Engineer: How does a small helical binder grip a surface where charged and polar side chains mingle with exposed hydrophobic ones? The target is an AZL_007920/MXAN_0976 family protein from Flavobacteriales.

Target: MNKIFALLLLFTVLFSCTDNNTMELYDKVQKPGEVNIKGFSKPDVLQLRFNGQPVTIDGKTSYTNKIETQLQFVLDQGETNKLSVYNNETGAEIAKYNITYDNIDDYKDLYFFNLPGIYLQTYAVKPQVNLGKVGFEFIFPNLGELSGTSLKNVKGILKRENGVVLAEFDNISKDNFTAVKVYSFFSSTAPVYLELYKPGTTEPYAGSKMIQVKLKQHTGANMIVLQEKMENGEWVVKGDIDVAEYL

Starting minibinder: MIRRIIREIRRILRKAIRNLRKLIRAIRRILRENGPISEGQVSELERQILFIVYSARWNLLELYEEVERLQ

In silico complex, binder last:
Amino acid sequence: MNKIFALLLLFTVLFSCTDNNTMELYDKVQKPGEVNIKGFSKPDVLQLRFNGQPVTIDGKTSYTNKIETQLQFVLDQGETNKLSVYNNETGAEIAKYNITYDNIDDYKDLYFFNLPGIYLQTYAVKPQVNLGKVGFEFIFPNLGELSGTSLKNVKGILKRENGVVLAEFDNISKDNFTAVKVYSFFSSTAPVYLELYKPGTTEPYAGSKMIQVKLKQHTGANMIVLQEKMENGEWVVKGDIDVAEYL
Amino acid sequence: MIRRIIREIRRILRKAIRNLRKLIRAIRRILRENGPISEGQVSELERQILFIVYSARWNLLELYEEVERLQ
Repeated sequence: MNKIFALLLLFTVLFSCTDNNTMELYDKVQKPGEVNIKGFSKPDVLQLRFNGQPVTIDGKTSYTNKIETQLQFVLDQGETNKLSVYNNETGAEIAKYNITYDNIDDYKDLYFFNLPGIYLQTYAVKPQVNLGKVGFEFIFPNLGELSGTSLKNVKGILKRENGVVLAEFDNISKDNFTAVKVYSFFSSTAPVYLELYKPGTTEPYAGSKMIQVKLKQHTGANMIVLQEKMENGEWVVKGDIDVAEYL
Repeated sequence: MIRRIIREIRRILRKAIRNLRKLIRAIRRILRENGPISEGQVSELERQILFIVYSARWNLLELYEEVERLQ
């Protein structure tokens, strides 16, 4: 038998078998917690803090680009553990997560992208897009912030300037990227246009005018963050951030 | 039944060994630097040690409860 096995078995027996009824009640008061952090930040430098203490990743307490670590701790019933994301240059708290005995499973994997003008808490992987193809995915995290709509998602129709439909997106949501839709590349300089509708209709998603988003296209993956923004005193929708450029 | 219980104990021990290896690597990194250990590094090591202990206890408790349900 491996010496390490023998030592570990002896160690766990010594801690586990002092009192069956007392051990059961005690163990259910405390449980192990683990958060797998898989973040990204560019250009900002971040610091993670757990219960106010800086998190060290590869010997550093501030980090940029890929921010990947495994945070391990013990959870007590009735207590709240705070995981915070700070901009290390400004000291601003970008995000805060209140982690408890009861909600730890919601934080098993913590994904985020901190990009210019946006903090996204979502899982995303750059889709495979064959040579000579264009792929689009969309997420709309601030949907309704300026438009006032209560919709949880919108329908999008992606078109060429001449009106030819390239792809349709039935469910552009706040929390997740759509599945990739692929079409054959036709021009290095021509823009494409995403028209936004109420789900399952041809009605504009907010108000009476058609909301159209002018987009650049590139071969490969285009992972576009849609945002309601103020321009010239009126709200519009822009797709200026492509997450694929950072993956 | 006994073979299943032995397999589950082996699985729990393998997980504990993996966690201990991670802890040993963290300690070796600190020792290679030959500098003073920071309060942040102490806090992180403490969290890792406690996690290893409570993870093993939690897994054994879950196994014990499962065995009770089968009786």

Analyst: It must cover the hydrophobic patches while giving polar groups partners to replace water. Every structure and binding effect here is computed, not measured.

Engineer: The first candidate carries I37H, E44D and R57Y. On the binder, loop residue Ile37 has no stable contact, while in the second helix Glu44 hydrogen-bonds to target Thr56 and Arg57 grazes target Asp27. Does this give the target a stronger partner?

Analyst: Yes, a stronger predicted partner, and it becomes the running best. Asp44 keeps the Thr56 bonds, His37 and Tyr57 hold nothing steadily, and the pose shifts. These contacts don't explain the gain.

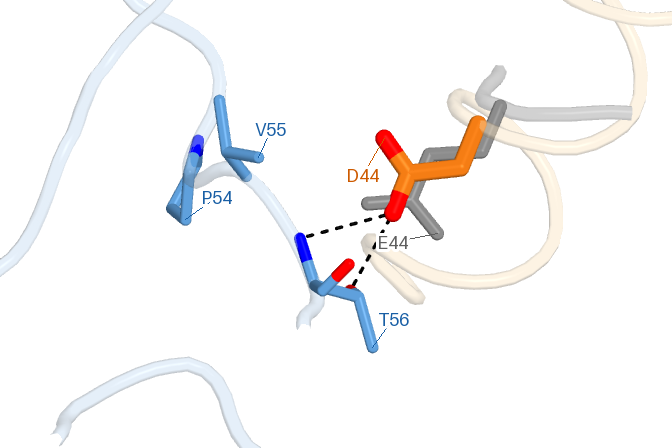
E44D beside target Pro54, Val55 and Thr56, with the old side chain gray, the new orange and the target blue. Dashes in these pictures mark polar contacts in a single prediction; some don't hold up in repeat predictions, and the text doesn't count them.

Engineer: Binder Arg21 salt-bridges target Glu24, Arg47 rests on target Phe50 and bonds to the Gln72 backbone, and Tyr64 is unengaged. Is binding diminished with R21M, R47V and Y64L?

Analyst: Yes, predicted binding is greatly diminished, with no reliable pose. Losing both arginines' polar contacts may be why.

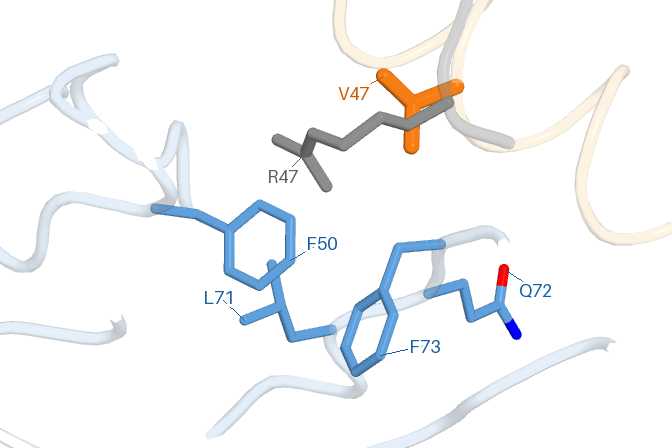
R47V on the earlier pose, near target Phe50 and Gln72.

Engineer: Binder Arg18 brushes target Asn21, Arg47 holds target Phe50 and Gln72, and Leu61 lies against target Lys28. How would you classify R18K, R47L and L61F?

Analyst: Sharply decreased binding is predicted, and placement is uncertain. Leucine cannot supply Arg47's hydrogen bond, a possible cause.

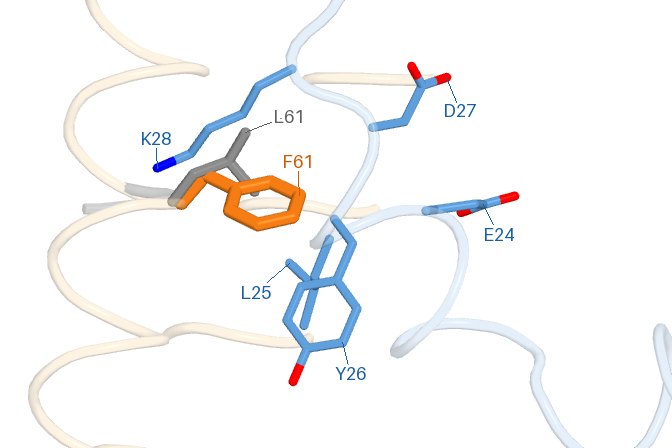
L61F on the earlier pose, near target Asp27 and Lys28.

Engineer: Binder Asp44 bonds to target Thr56, Leu50 skims target Val74, and Tyr64 is free. Do D44S, L50R and Y64L impair binding?

Analyst: Yes, severely in the prediction, which finds no convincing pose. Serine may be too short to reach Thr56.

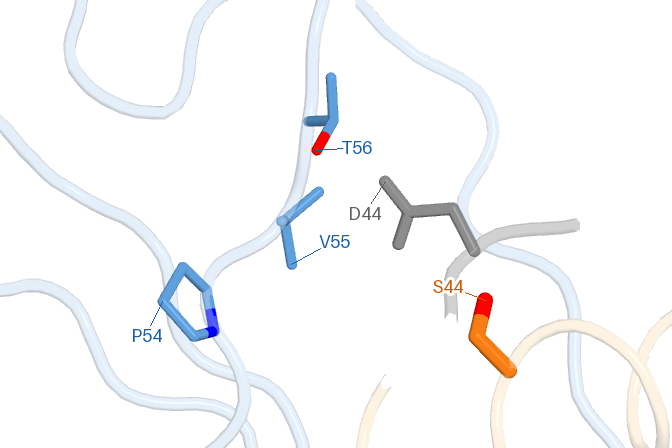
D44S on the earlier pose, near target Thr56.

Engineer: Binder Arg28 grazes target Gln30 and Val74, Arg47 holds target Phe50 and Gln72, and Glu65 pairs with target Lys28. Are R28W, R47K and E65Q likely to hurt?

Analyst: Yes, they are expected to hurt badly, leaving the docking unresolved. Lysine keeps the charge but lacks arginine's flat guanidinium, and glutamine cannot form a salt bridge. Either could matter.

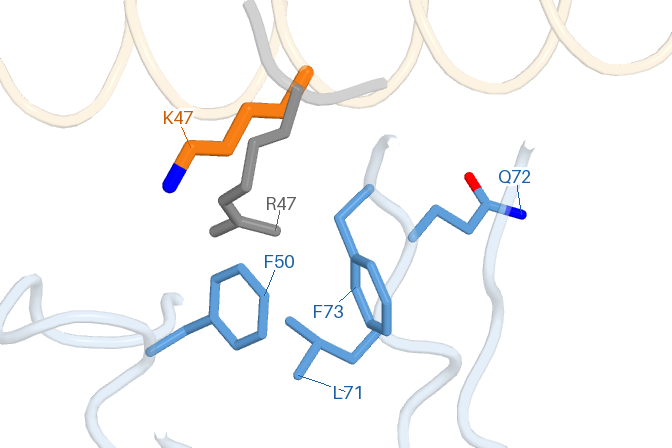
R47K on the earlier pose, near target Phe50 and Gln72.

Engineer: Binder Arg21 pairs with target Glu24. Phe51 covers target Pro32, Gly33, Glu34 and Gln72, and Ser55 also meets that proline. Do R21H, F51L and S55F make a stronger partner?

Analyst: No, a far weaker one is predicted, with no dependable pose. Moving the ring one helical turn may uncover one spot and crowd another.

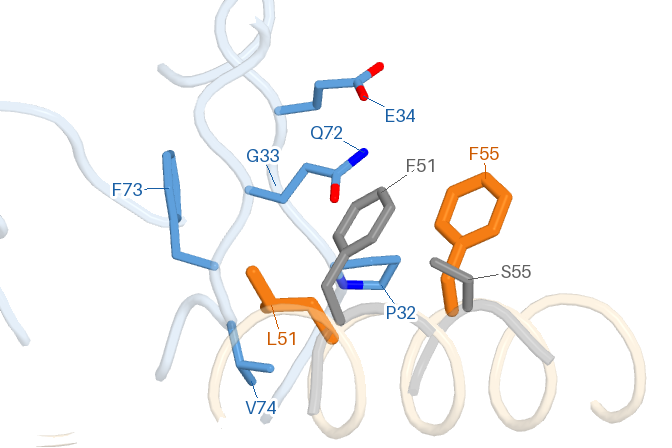
F51L and S55F on the earlier pose, near target Pro32 and Gln72.

Engineer: Binder Gly40 brushes target Pro54 and Thr56, Arg47 holds target Phe50 and Gln72, and Trp58 spans target Lys28, Lys31 and Pro32. Is binding diminished with G40L, R47F and W58Y?

Analyst: Yes, heavily as modelled, and no clear pose emerges. Phenylalanine cannot donate arginine's hydrogen bond, and tyrosine probably covers less than tryptophan.

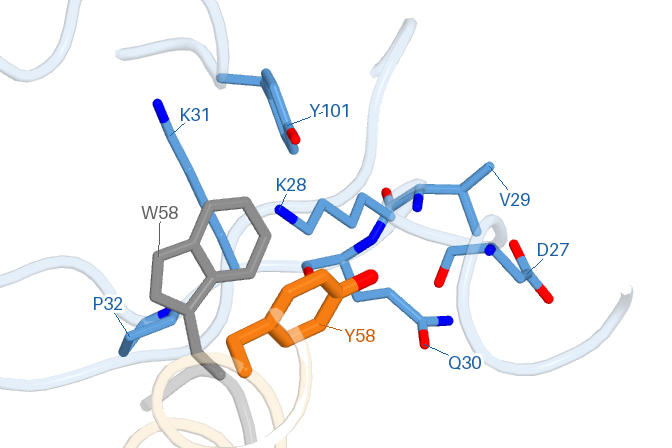
W58Y on the earlier pose, near target Lys28, Lys31 and Pro32.

Engineer: Binder Asp44 bonds to target Thr56, Glu46 is unengaged, and Leu50 skims target Val74. Classify D44N, E46I and L50K.

Analyst: Computed binding is greatly decreased, without a trustworthy pose. Asparagine may accept Thr56's hydrogen bonds less well than a carboxylate, though that change isn't isolated.

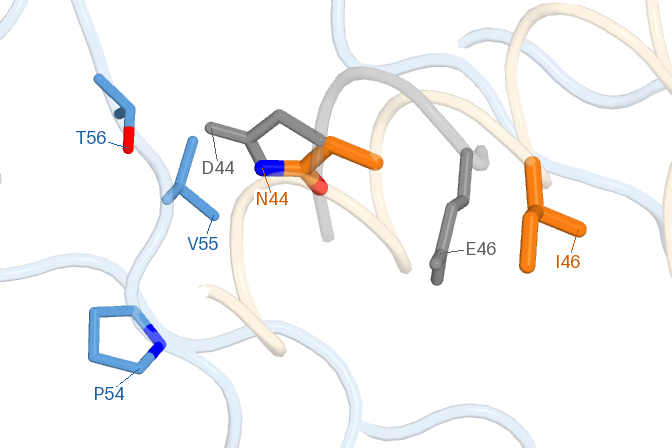
D44N and E46I on the earlier pose, with target Val55 and Thr56.

Engineer: Binder Leu50 skims target Val74, Phe51 covers the target's Pro32 patch, and Tyr64 is free. Do L50K, F51Y and Y64L impair binding?

Analyst: Yes, predicted binding is badly impaired and the pose is doubtful. An added charge and hydroxyl may be costly to bury here.

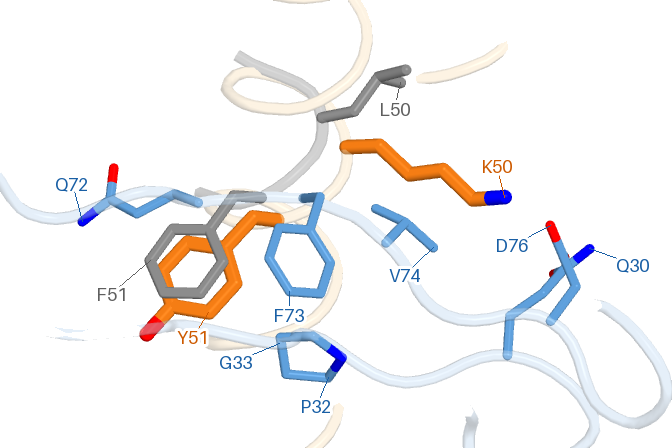
F51Y and L50K on the earlier pose, near target Pro32 and Val74.

Engineer: Binder Asp44 bonds to target Thr56, Gln48 grazes target Gln72, and Leu61 meets target Lys28. Would D44S, Q48L and L61F hurt?

Analyst: Yes, a large loss is expected. Phe61 spreads across target Leu25 through Lys28 and Leu48 still grazes Gln72, but Ser44 releases Thr56 and binder Arg47 loses its backbone bond. Extra packing apparently cannot replace those bonds.

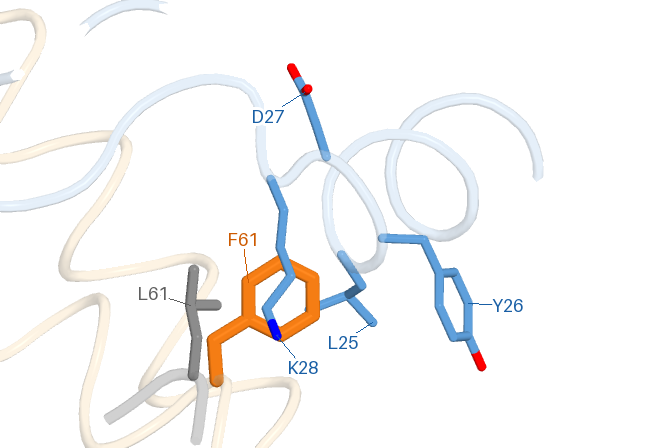
L61F beside target Leu25, Tyr26, Asp27 and Lys28.

Engineer: Binder Glu39 and Tyr57 lack stable contacts, and Asp44 bonds to target Thr56. Do E39Q, D44E and Y57R give a stronger partner?

Analyst: Yes, a stronger one is predicted, making this the running best. Gln39 stays unengaged, and the other two restore starting residues. Glu44 keeps the Thr56 bonds and reaches target Val55, Arg57 salt-bridges target Asp27 and bonds to its backbone, and binder Arg47 gains target Phe73. Longer reach and charge pairing plausibly help together.

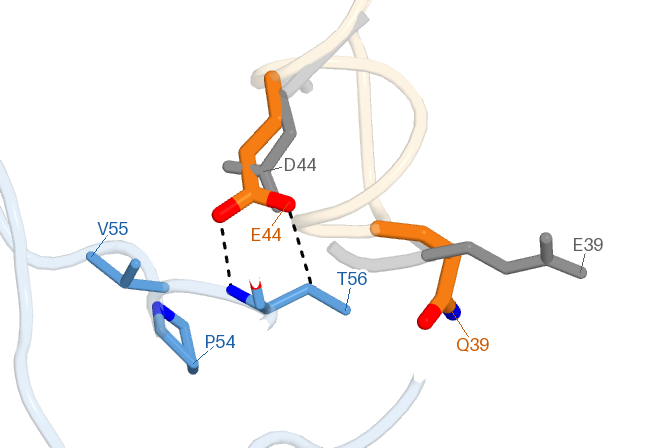
D44E and E39Q with target Pro54, Val55 and Thr56.

Engineer: Binder Arg21 now only brushes target Met23 and Glu24, Leu50 skims target Val74, and Phe51 covers the target's Pro32 patch. Is binding diminished with R21T, L50N and F51D?

Analyst: Yes, drastically in the prediction, with no credible docking. A carboxylate probably makes a poor cover for proline's nonpolar ring.

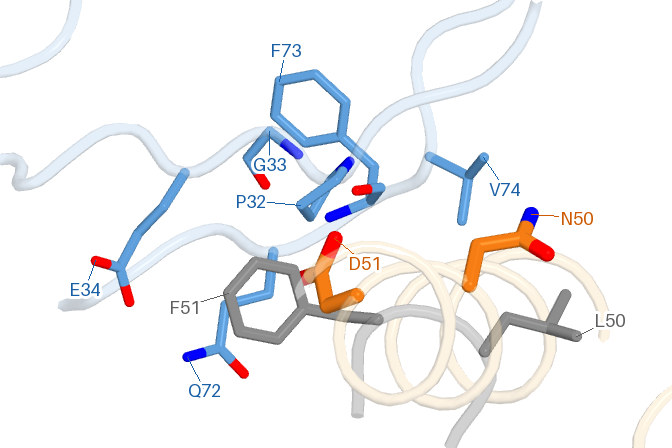
F51D and L50N on the earlier pose, near target Pro32 and Val74.

Engineer: Binder Ile17 grazes target Asp27, Arg57 pairs with it, and Glu44 holds target Val55 and Thr56. Classify I17N, E44P and R57T.

Analyst: Modelled binding is much decreased. The binder sits differently, and none of the new residues makes lasting contact. Removing two polar anchors together may explain it.

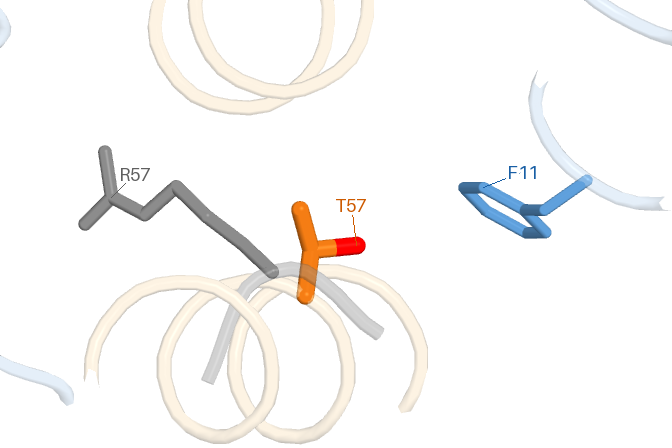
R57T near target Phe11, with the old binder laid onto the new pose.

Engineer: Binder Phe51 and Trp58 flank target Pro32, and Glu62 salt-bridges target Lys28. Do F51M, W58V and E62W impair binding?

Analyst: Yes, severe impairment is predicted, with placement unresolved. Losing both rings and a charge pair likely removes too much.

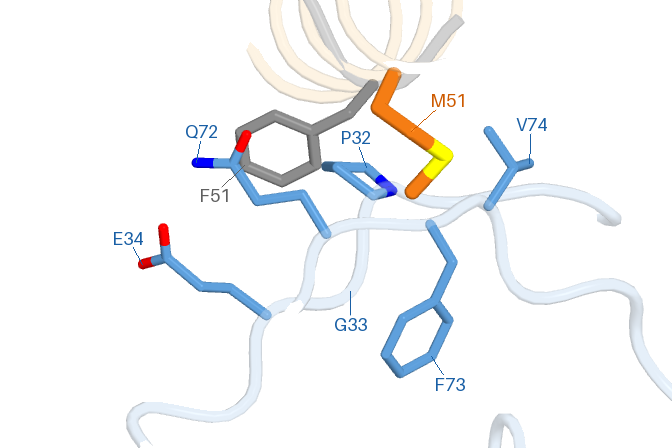
F51M on the earlier pose, near target Pro32 and Gln72.

Engineer: Binder Arg14 brushes target Asn20 and Glu24, Gly40 grazes target Thr56, and Glu65 pairs with target Lys28. Are R14A, G40Y and E65M likely to hurt?

Analyst: Yes, they are expected to hurt greatly. In a shifted pose, Ala14 skims target Leu25 and Tyr40 rests on target Pro54. Met65 hardly reaches Lys28, and binder Leu61 leaves it. That loss may outweigh new first-helix contacts with target Val13, Ser16 and Glu24.

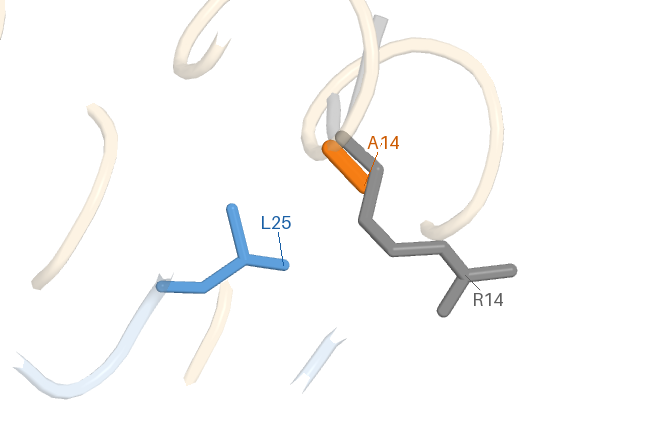
R14A near target Leu25, with the old binder laid onto the new pose.

Engineer: Binder Ser55 meets target Pro32, Trp58 spans target Lys28, Lys31 and Pro32, and Tyr64 is free. Do S55V, W58S and Y64H make a stronger partner?

Analyst: No, a much weaker predicted one, lacking a reliable pose. Serine presumably cannot replace tryptophan's broad face.

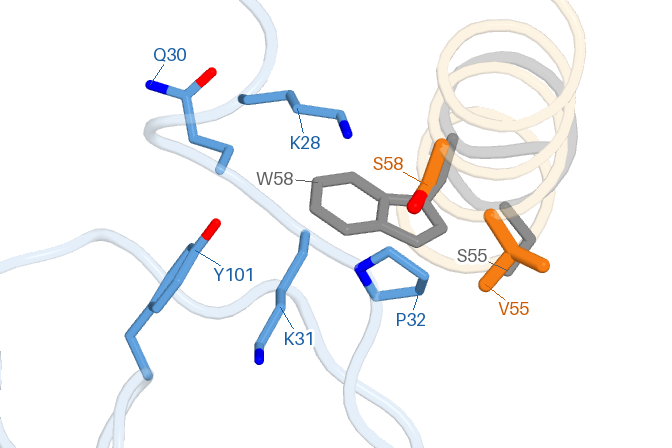
W58S and S55V on the earlier pose, near target Lys28, Lys31 and Pro32.

Engineer: Binder Arg18 grazes target Asn20, while His37 and Leu45 have no steady partners. Is binding diminished with R18K, H37I and L45E?

Analyst: No, predicted binding is enhanced, and this becomes the running best. Lys18 settles against Asn20, while Ile37 meets target Val74 and bonds through its backbone to target Asp76. Binder Pro36 and Gln39 engage target Glu79, and Val42 bonds to target Gln53, though Phe51 leaves target Glu34. The engaged loop probably helps, but Ile37 lacks these contacts in the starting design, so it cannot take sole credit.

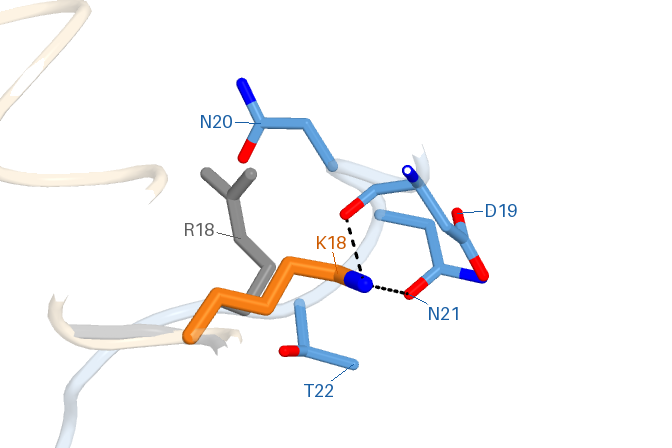
R18K near target Asn20, with the old binder laid onto the new pose.

Engineer: Binder Ile37 holds target Val74 and Asp76, Arg47 engages target Phe50, Gln53, Gln72 and Phe73, and Gln48 bonds to target Gln72. Classify I37E, R47L and Q48S.

Analyst: Computed binding is steeply decreased, and the pose is uncertain. Glu37 may repel Asp76, while the shorter side chains likely forfeit hydrogen bonds.

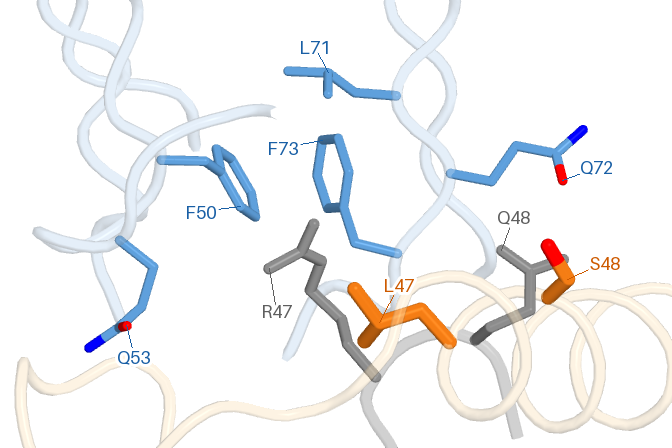
R47L and Q48S near target Phe50, Gln53, Gln72 and Phe73.

Engineer: Which candidate is best overall?

Analyst: The one differing from the start by R18K, E39Q and L45E. It is predicted to bind far better than the start, with a confidently modelled interface.

Its sequence: MIRRIIREIRRILRKAIKNLRKLIRAIRRILRENGPISQGQVSEEERQILFIVYSARWNLLELYEEVERLQ

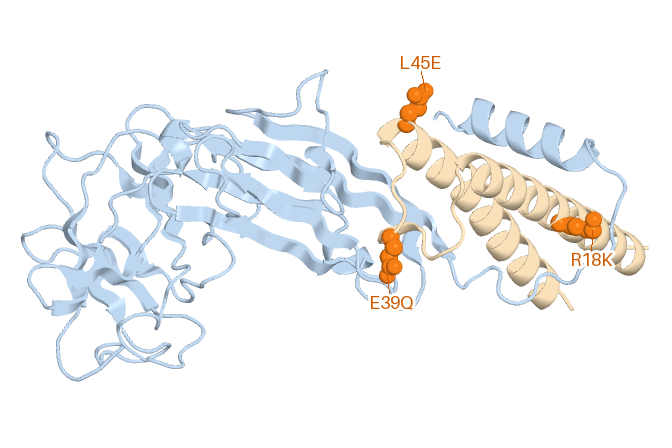
The whole complex, with the target pale blue, the binder pale orange and side chains that differ from the start as orange spheres.

Engineer: What does this target want from a binder?

Analyst: The predictions favor a second helix with an aromatic middle and polar anchors on either side. Binder Phe51, Tyr54 and Trp58, with a small Ser55, cover the target strands around Gln30, Pro32 and Val74. At one end, a carboxylate at binder position 44 bonds to target Thr56, and Arg47 combines packing on target Phe50 with a bond to the Gln72 backbone. At the other, binder Arg57 pairs with target Asp27, while Leu61, Glu62 and Glu65 surround target Lys28. The binder loop around Ile37 extends the interface to target Asp76 and Glu79.

They disfavor replacing binder Arg47, Phe51 or Trp58, neutralizing positions 44 or 65, or making Leu50 polar. Because the mutations come in groups, each of these preferences remains an inference.